Mutating an antibody Fv against a bacterial plasmid stabilization protein

The starting design was an antibody Fv that sat with VH against a strand near the start of a bacterial plasmid stabilization protein and VL against its helices. All structures and effects on binding described here were computed, and none was tested experimentally.

Target: MKIIWSPLSLERAGEIADYIALDKTTAAVEWIEALFDKVEILKSSPEIARIVPESSREDIRELLFGNYRIVYLVNQNQISILTIRHGKQIMPIDELQA

Starting design: VH: QVQLQESGPGLVKPSETLSLTCTVSGGSVSESDVQWGWIRQPPGKGLEWIGSILNEVTTVYNPSLKSRVTISVDTSKNQFSLKMNSMTAADTAVYYCARDLGGFVIVYDDDDDDYEEYWGQGTLVTVSS VL: QSALTQPPSVSGAPGQRVAISCTGSSARIVLLPFSHWYQQLPRTAPKLLIYGSNKRPSGVPDRFSGSQSGTSASLVITGLQPEDEADYFCQSFQLKLLSAVFGTGTKVTVL

Structure prediction before any mutation:
């Protein structure tokens, strides 16, 4: 099982880390490390998280990480990280495309 | 074994467009989850990533170059290409193509996989009037 | 200003240990948990030496090792040999800009 990060998901992770770094650089580094560690659980448990409510697809799921939603697509041998959004943000449907 | 070979003009006039092609042998430019990249190095200086393409269509470019760079794939010739507009003397460099240059984060679940990265030999492009 | 700063040069006698640092110049620039290292011999293409902060591709001697902590990475060469005289570059990735970033480069001289 491999995990592929989309360009959008990496850009979103970087934006969040930059926001955290405005307060404390070490917190931003710790957040990024924790994010990657959290996503690693999907290698052994790809369907551990709930189906994204805004999507009608069973193959699009979200993993909760603090106040953020990590949205991913499940395929046979691949997990694609599609986007990361704050839990209070509206989820744009166009970000749920692989 | 995968091999990469750059081809294109060695001399470009100021304000013109550079067009380089990388021919891939021993592998396919259409291989899924493989990144194809362009890197340059001015003589006696460091390395600068230009951009990469993933899965034939997903491109990411160095922000400082993005407005004048295009990377594309030609599957029928097993090639990928760099176009760079508005060349100046500052763009004189050795240009490299590469397979799996680290422009994206890709995580594999098989820890025994060797990471494979292949570079072309490089081609000098001089921008001179 | 480069995003990743390396010392311009280091030197050592054969058999000695040398270390090369690679440090992000601001909080935004190097936020990945890993880095890559390249060796470039004169008039040749760069060669991947270390990937994922501390892993060696096949064919790279175990006297080369890498590590990373926070925004700083290090390449260590033990048992320095004359053929190790080369330029060395670190590379990381700026997540927000989706940009690969190379360090400023370090020339290793074997005395």
């Amino acid at each position: 099982m491999k995990i592929i990060w989309s360009p959008l998901s990496l850009e979103r992770a970087g934006e969040i880390a930059d926001y955290i770094a405005l307060d404390k650089t070490t917190a931003a580094v710790e957040w990024i490390e924790a994010l990657f560690d959290k996503v690693e659980i999907l290698k052994s448990s790809p369907e551990i998280a709930r189906i994204v409510p805004e999507s009608s697809r069973e193959d699009i799921r979200e993993l909760l990480f603090g106040n953020y939603r990590i949205v991913y697509l499940v395929n046979q041998n691949q997990i694609s990280i599609l986007t990361i959004r704050h839990g209070k943000q509206i989820m744009p449907i166009d970000e749920l495309q692989a | 074994q995968v091999q990469l070979q750059e081809s294109g003009p060695g001399l470009v006039k100021p304000s013109e467009t550079l067009s380089l092609t990388c021919t891939v042998s021993g592998g396919s430019v259409s291989e899924s989850d493989v990144q194809w990249g362009w890197i340059r190095q001015p003589p006696g200086k460091g390395l600068e990533w230009i951009g990469s393409i993933l899965n034939e269509v997903t491109t990411v470019y160095n922000p400082s170059l993005k407005s004048r760079v295009t990377i594309s794939v030609d599957t029928s010739k097993n090639q990928f290409s760099l176009k760079m507009n508005s060349m100046t003397a500052a763009d004189t460099a050795v240009y490299y193509c590469a397979r799996d240059l680290g422009g994206f984060v890709i995580v594999y679940d098989d820890d025994d996989d060797d990471y494979e990265e292949y570079w072309g030999q490089g081609t000098l492009v001089t921008v001179s009037s | 200003q480069s995003a990743l700063t390396q010392p311009p040069s280091v030197s050592g006698a054969p058999g000695q240990r040398v270390a090369i640092s690679c440090t992000g110049s601001s909080a935004r620039i190097v936020l990945l948990p890993f880095s890559h290292w390249y060796q470039q011999l004169p008039r040749t293409a760069p060669k991947l030496l270390i990937y994922g902060s501390n892993k060696r591709p096949s064919g790279v001697p175990d006297r080369f090792s890498g590590s990373q902590s926070g925004t700083s990475a290090s390449l260590v060469i033990t048992g320095l040999q004359p053929e190790d005289e080369a330029d060395y570059f670190c590379q990381s990735f700026q997540l927000k800009l989706l940009s690969a970033v190379f360090g400023t480069g370090t020339k290793v001289t074997v005395l």

Numbering runs sequentially along each chain. Binder residues are marked VH or VL, and unmarked residues belong to the target. VH Asp33, VH Phe104 and VH Asp109 rested on Ile4, Pro7 and Lys2, respectively. VL Pro33 touched Phe36, VL Leu95 lay against Leu10, Gly14 and Ile32, and VL Leu98 met Leu10 and Glu11. VL Lys96 touched Gly14 and formed a salt bridge with Asp18. Each variant was made from, and compared with, the best design so far, called the incumbent.

VL Pro33→Lys replaced the CDR-L1 proline resting on Phe36. It was predicted to be strongly affinity-enhancing and became the incumbent. The lysine formed a salt bridge with Asp37, while VL Ile29 gained contacts with Ala17, Asp18 and Ala21, and VL Lys96 lost its bridge. Both the charge pairing and a reseated loop may have contributed.

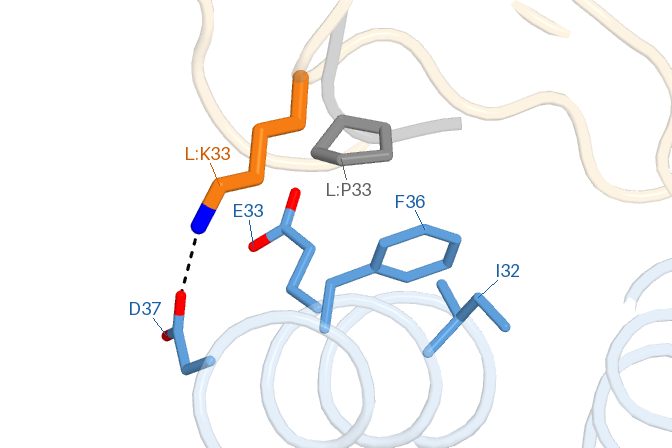
VL Pro33→Lys, with the old side chain gray, the new one orange, and target residues Ile32, Glu33, Phe36 and Asp37 blue. These views use one predicted model apiece and draw its polar contacts as dashes; some don't hold up in repeat predictions, and the text doesn't count them.

VL Ile29→Trp/Leu98→Asn changed an isoleucine that touched Ala17, Ala21 and Ala28, and a CDR-L3 leucine that touched Pro7, Leu10 and Glu11. Swapped into the incumbent, the pair boosted predicted binding and was kept. The tryptophan extended the packing to Gly14, Asp18 and Ile32 and hydrogen-bonded to Asp18. The asparagine bonded to the Pro7 backbone, and VH Val105 gained a backbone hydrogen bond with Trp5. Small glycine and alanine residues plausibly left room for a broad ring, though neither mutation was tested alone.

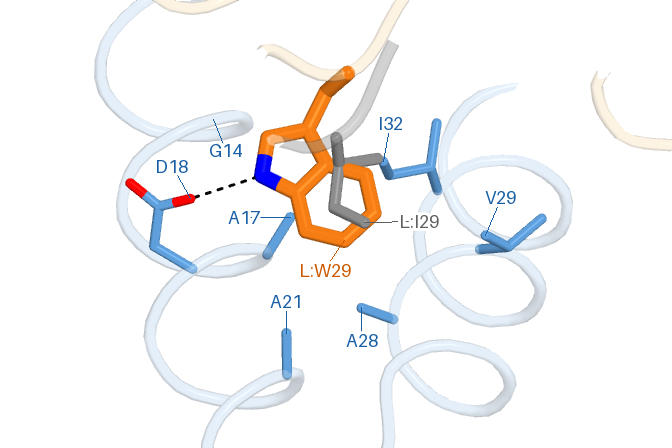
VL Ile29→Trp with Gly14, Ala17, Asp18, Ala21, Ala28 and Ile32.

VH Phe104→Val/Val107→Ala/Tyr108→Ser altered CDR-H3, where the phenylalanine touched Pro7, the valine paired with the Ile3 backbone, and the tyrosine contacted Lys2 and Lys43. With these mutations the modelled complex weakened, and the incumbent stayed. The serine took over the Ile3 pairing and bonded to Glu40, but VH Val105 lost its hold on Trp5. The smaller side chains may have let the loop slip along the target strand.

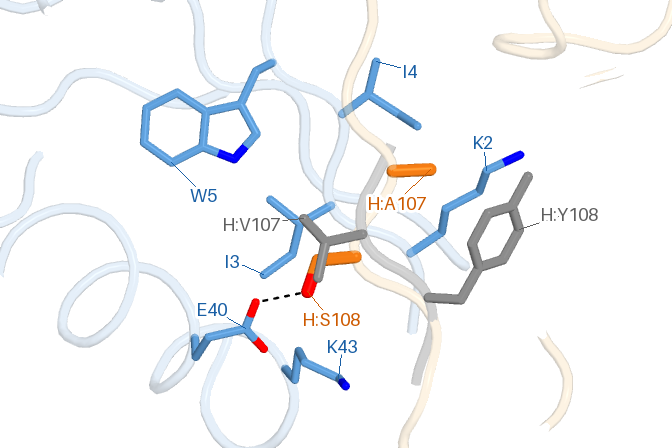
VH Val107→Ala/Tyr108→Ser with Lys2, Ile3, Ile4, Trp5, Glu40 and Lys43.

VL Arg28→Gly removed a CDR-L1 side chain with no lasting target contact. Predicted affinity was similar to the incumbent's, and the mutation was not kept. Glycine made no stable contact either, although VH Asp110 gained a salt bridge with Lys43. The arginine probably contributed little.

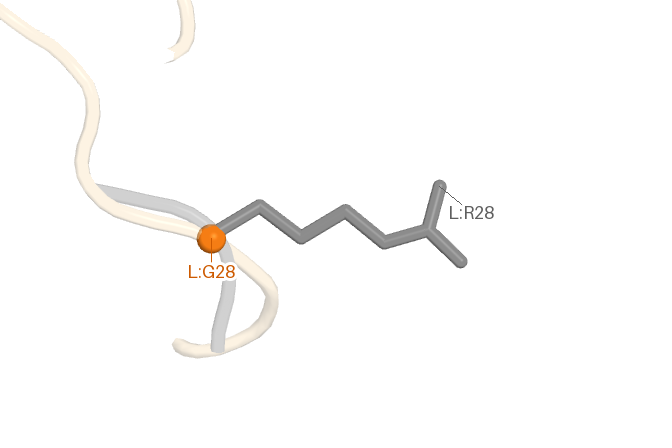
VL Arg28→Gly, with no target residue near enough to draw.

VL Leu31→Val/Leu95→Arg replaced two leucines on Phe36, the second of which also touched Ile32. The combination was computed to be strongly affinity-reducing and was discarded. The valine reached both Ile32 and Phe36, whereas the arginine left them for a salt bridge with Asp18. That bridge may have been poor compensation for lost hydrophobic packing.

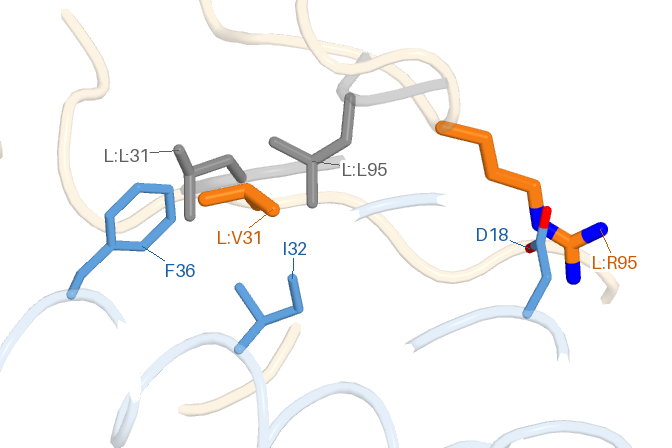
VL Leu31→Val/Leu95→Arg with Asp18, Ile32 and Phe36, the old binder overlaid on the new pose.

VH Asp33→Arg/VH Ile106→Leu/VL Leu95→Gln changed three loops. The aspartate had contacted Lys2, Ile4 and Gln78, the isoleucine Ile4, and the leucine Ile32 and Phe36. Placed in the incumbent, the set severely impaired predicted binding and was dropped. No reliable binding arrangement emerged, so contacts could not explain the loss.

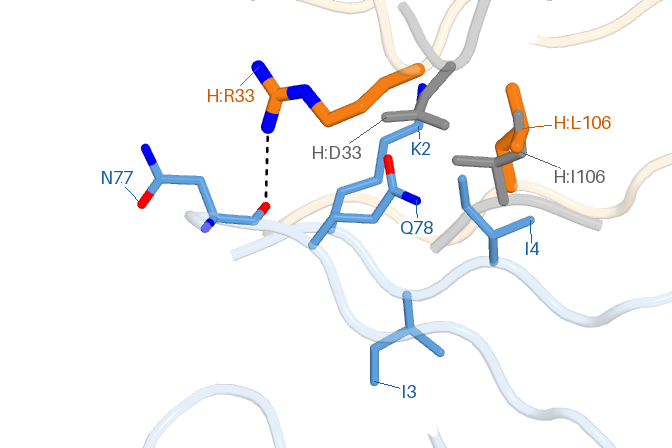
VH Asp33→Arg/Ile106→Leu with Lys2, Ile3, Ile4, Asn77 and Gln78.

VL Leu95→Gln alone replaced the leucine on Ile32 and Phe36. Owing to this mutation, the modelled complex weakened greatly, and the leucine stayed. Glutamine touched only Gly14, which VL Lys96 no longer reached. A polar amide apparently could not replace leucine on this hydrophobic patch, which may also explain much of the preceding result.

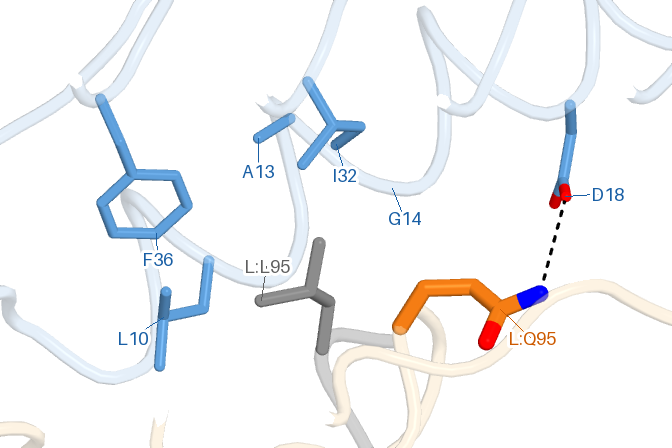
VL Leu95→Gln with Leu10, Gly14, Ile32 and Phe36.

VH Val60→Ile/VL Phe34→Asp changed a CDR-H2 valine on Pro7 and a CDR-L1 phenylalanine on Phe36. Predicted affinity was far lower than the incumbent's, and the pair was rejected. The isoleucine still met Pro7, but the aspartate held no stable contact, and VL Trp29 and VL Lys96 lost Gly14. Trading an aromatic ring for a charge beside Phe36 seemed the likelier cause, although it was not isolated.

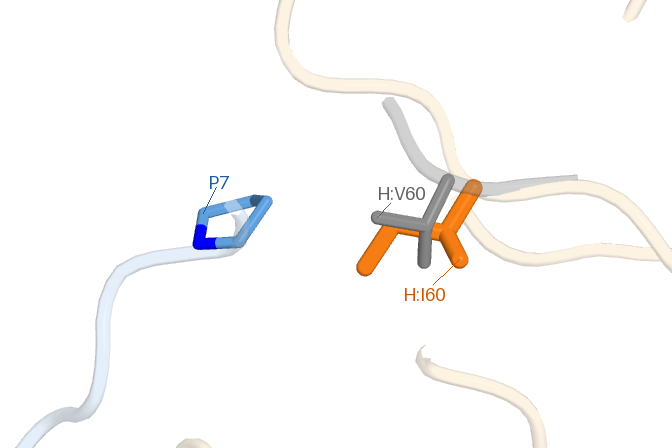
VH Val60→Ile with Pro7.

VL Leu95→Pro put a backbone-constraining ring in place of the leucine on Ile32 and Phe36. It was predicted to be strongly affinity-reducing and was set aside. The proline touched Leu10, the binder shifted, and VL Trp29 lost its packing on Gly14 and Ala17 and its hydrogen bond to Asp18. Like arginine and glutamine, proline gave up the leucine's contacts, and it may also have distorted CDR-L3.

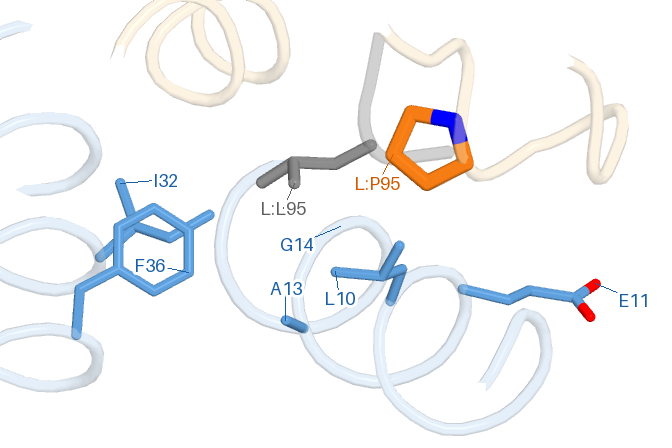
VL Leu95→Pro with Leu10, Gly14, Ile32 and Phe36.

VL Lys96→Thr replaced a lysine that, in this incumbent, touched Gly14 and again bridged to Asp18. The swap left predicted binding essentially unaltered and was not carried forward. Threonine only grazed Gly14, suggesting that the bridge was dispensable, perhaps because water competes well for such charges.

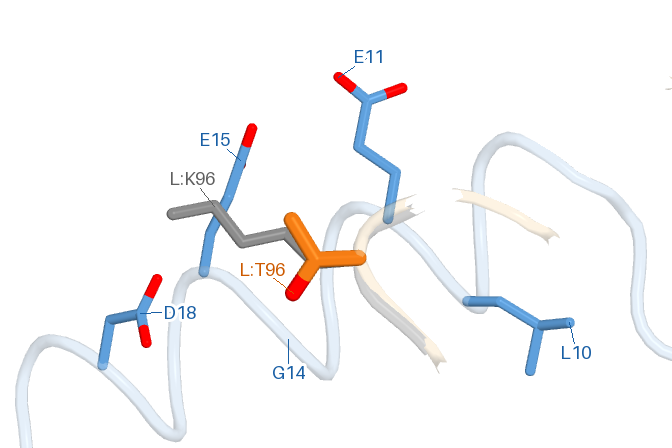
VL Lys96→Thr with Glu11, Gly14, Glu15 and Asp18.

VH Phe104→Pro/VL Leu31→Lys/VL Lys96→Tyr replaced the phenylalanine on Pro7, a leucine on Phe36, and the lysine on Gly14 and Asp18. With these mutations the computed complex weakened greatly, and none was kept. The binder could not be placed with confidence. A constrained CDR-H3 or a charge beside Phe36 might have been responsible, but no contacts were available to decide.

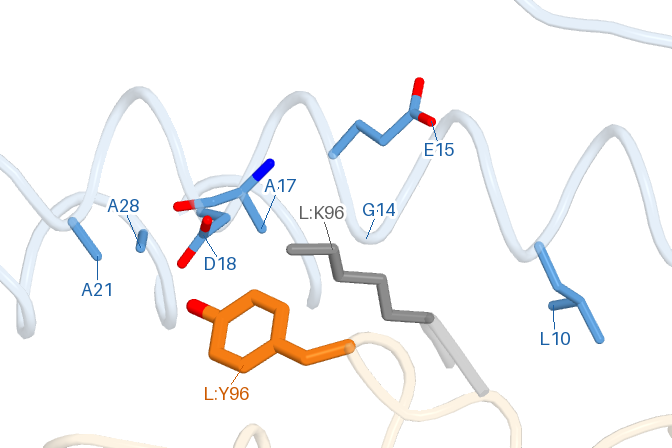
VL Lys96→Tyr with Gly14, Glu15, Ala17 and Asp18.

VH Tyr108→Leu/VL Leu31→Phe/VL Asn98→Ser changed the tyrosine contacting Lys2 and Lys43, a leucine on Phe36, and the asparagine bonded to Pro7. Expected affinity was lower than that of the incumbent, which stayed. All three replacements preserved those contacts and the phenylalanine added Ile32, while VL Lys33 lost its packing on Phe36. These small differences did not clearly explain the decline.

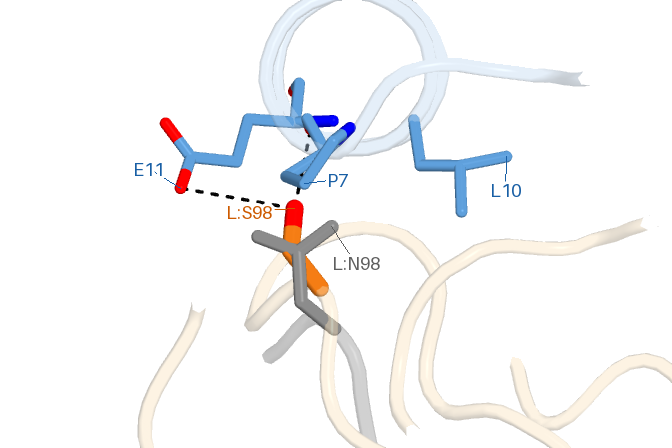
VL Asn98→Ser with Pro7, Leu10 and Glu11.

VH Asp33→Asn/VL Leu31→Phe/VL Lys33→Asn changed the CDR-H1 aspartate contacting Lys2, Ile4 and Gln78, the same leucine on Phe36, and the lysine touching Phe36 and bridging to Asp37. Swapped in together, they boosted predicted binding and formed the new incumbent. VH Asn33 kept Ile4 and the hydrogen bond to Gln78, while VL Phe31 only brushed Ile32 and VL Asn33 only brushed Glu33. These contacts did not account for the gain, and no single mutation could be credited, but the Asp37 bridge appeared unnecessary in this setting.

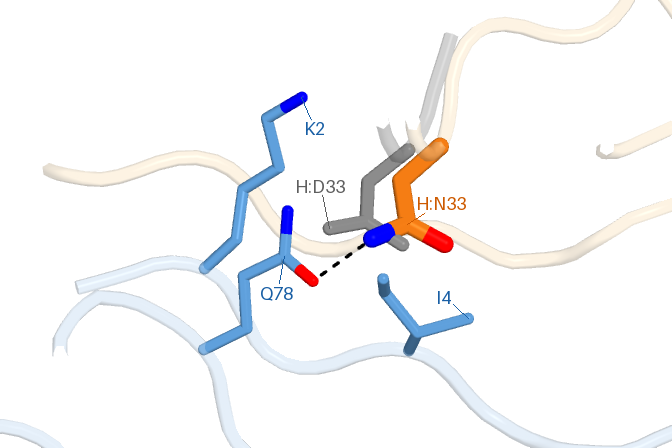
VH Asp33→Asn with Lys2, Ile4 and Gln78.

VH Val105→Ile enlarged a CDR-H3 residue that paired with the Trp5 backbone and lay against Trp5 and Leu10. Owing to this mutation, the modelled complex weakened, and valine was retained. Isoleucine kept those contacts and added Phe36, while VL Asn98 lost a hydrogen bond to Glu11. The extra bulk may have crowded an already snug site.

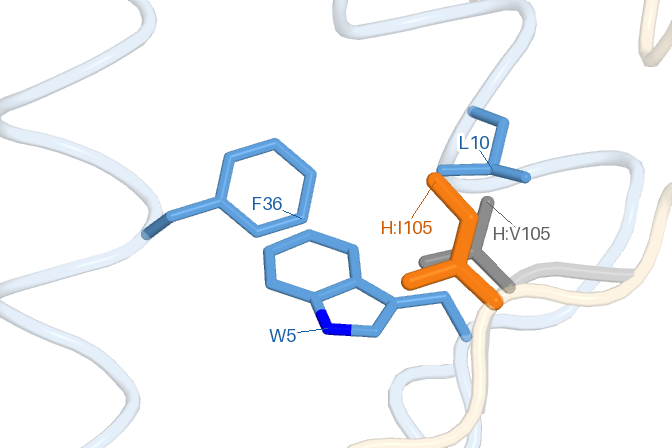
VH Val105→Ile with Trp5, Leu10 and Phe36.

VH Asn33→Asp/VH Val107→Leu/VL Lys96→Ser changed the asparagine on Ile4 and Gln78, the valine paired with Ile3, and the lysine on Gly14 and Asp18. Predicted affinity was far lower than the incumbent's, and the set was discarded. The aspartate lost Gln78, the leucine added packing on Ile3 and Trp5, and the serine hydrogen-bonded to Asp18. VL Asn98 also lost its bond to Glu11. The lost hydrogen bonds may have mattered, but the mutations' effects could not be separated.

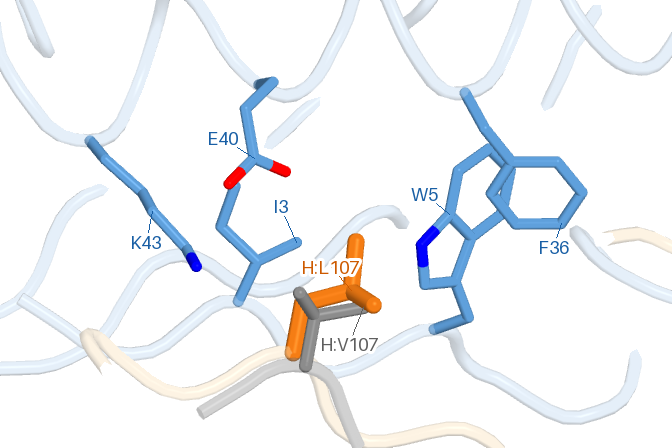
VH Val107→Leu with Ile3, Trp5, Phe36, Glu40 and Lys43.

The best design overall carried VH Asp33→Asn and VL Ile29→Trp/Leu31→Phe/Pro33→Asn/Leu98→Asn. It was predicted to bind far better than the starting design, with a confidently modelled interface.

Final design: VH: QVQLQESGPGLVKPSETLSLTCTVSGGSVSESNVQWGWIRQPPGKGLEWIGSILNEVTTVYNPSLKSRVTISVDTSKNQFSLKMNSMTAADTAVYYCARDLGGFVIVYDDDDDDYEEYWGQGTLVTVSS VL: QSALTQPPSVSGAPGQRVAISCTGSSARWVFLNFSHWYQQLPRTAPKLLIYGSNKRPSGVPDRFSGSQSGTSASLVITGLQPEDEADYFCQSFQLKLNSAVFGTGTKVTVL

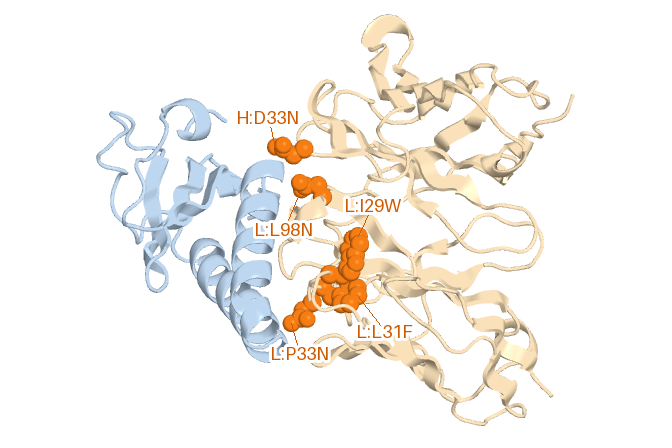
The final complex, with the target pale blue, the binder pale orange, and side chains that differ from the start as orange spheres.

Against this target, the predictions favored hydrophobic packing on the helices and backbone pairing along the strand. The clearest preference was for VL Leu95 on the patch formed by Leu10, Ile32 and Phe36, probably supported by aromatic VL Phe34. In CDR-H3, VH Val105 and VH Val107 paired with Trp5 and Ile3, and valine was preferred to isoleucine at VH position 105. Neutral amides at VH Asn33 and VL Asn98 supplied hydrogen bonds. These, like VL Trp29, were favored only in combinations, and the tryptophan was not among the final model's main contacts.

The predictions disfavored polar, charged or proline replacements for VL Leu95, as well as combinations that put a charge at VL position 34 or shrank several CDR-H3 side chains. Salt bridges to Asp18 and Asp37 appeared replaceable, and added contacts did not reliably mean better predicted binding.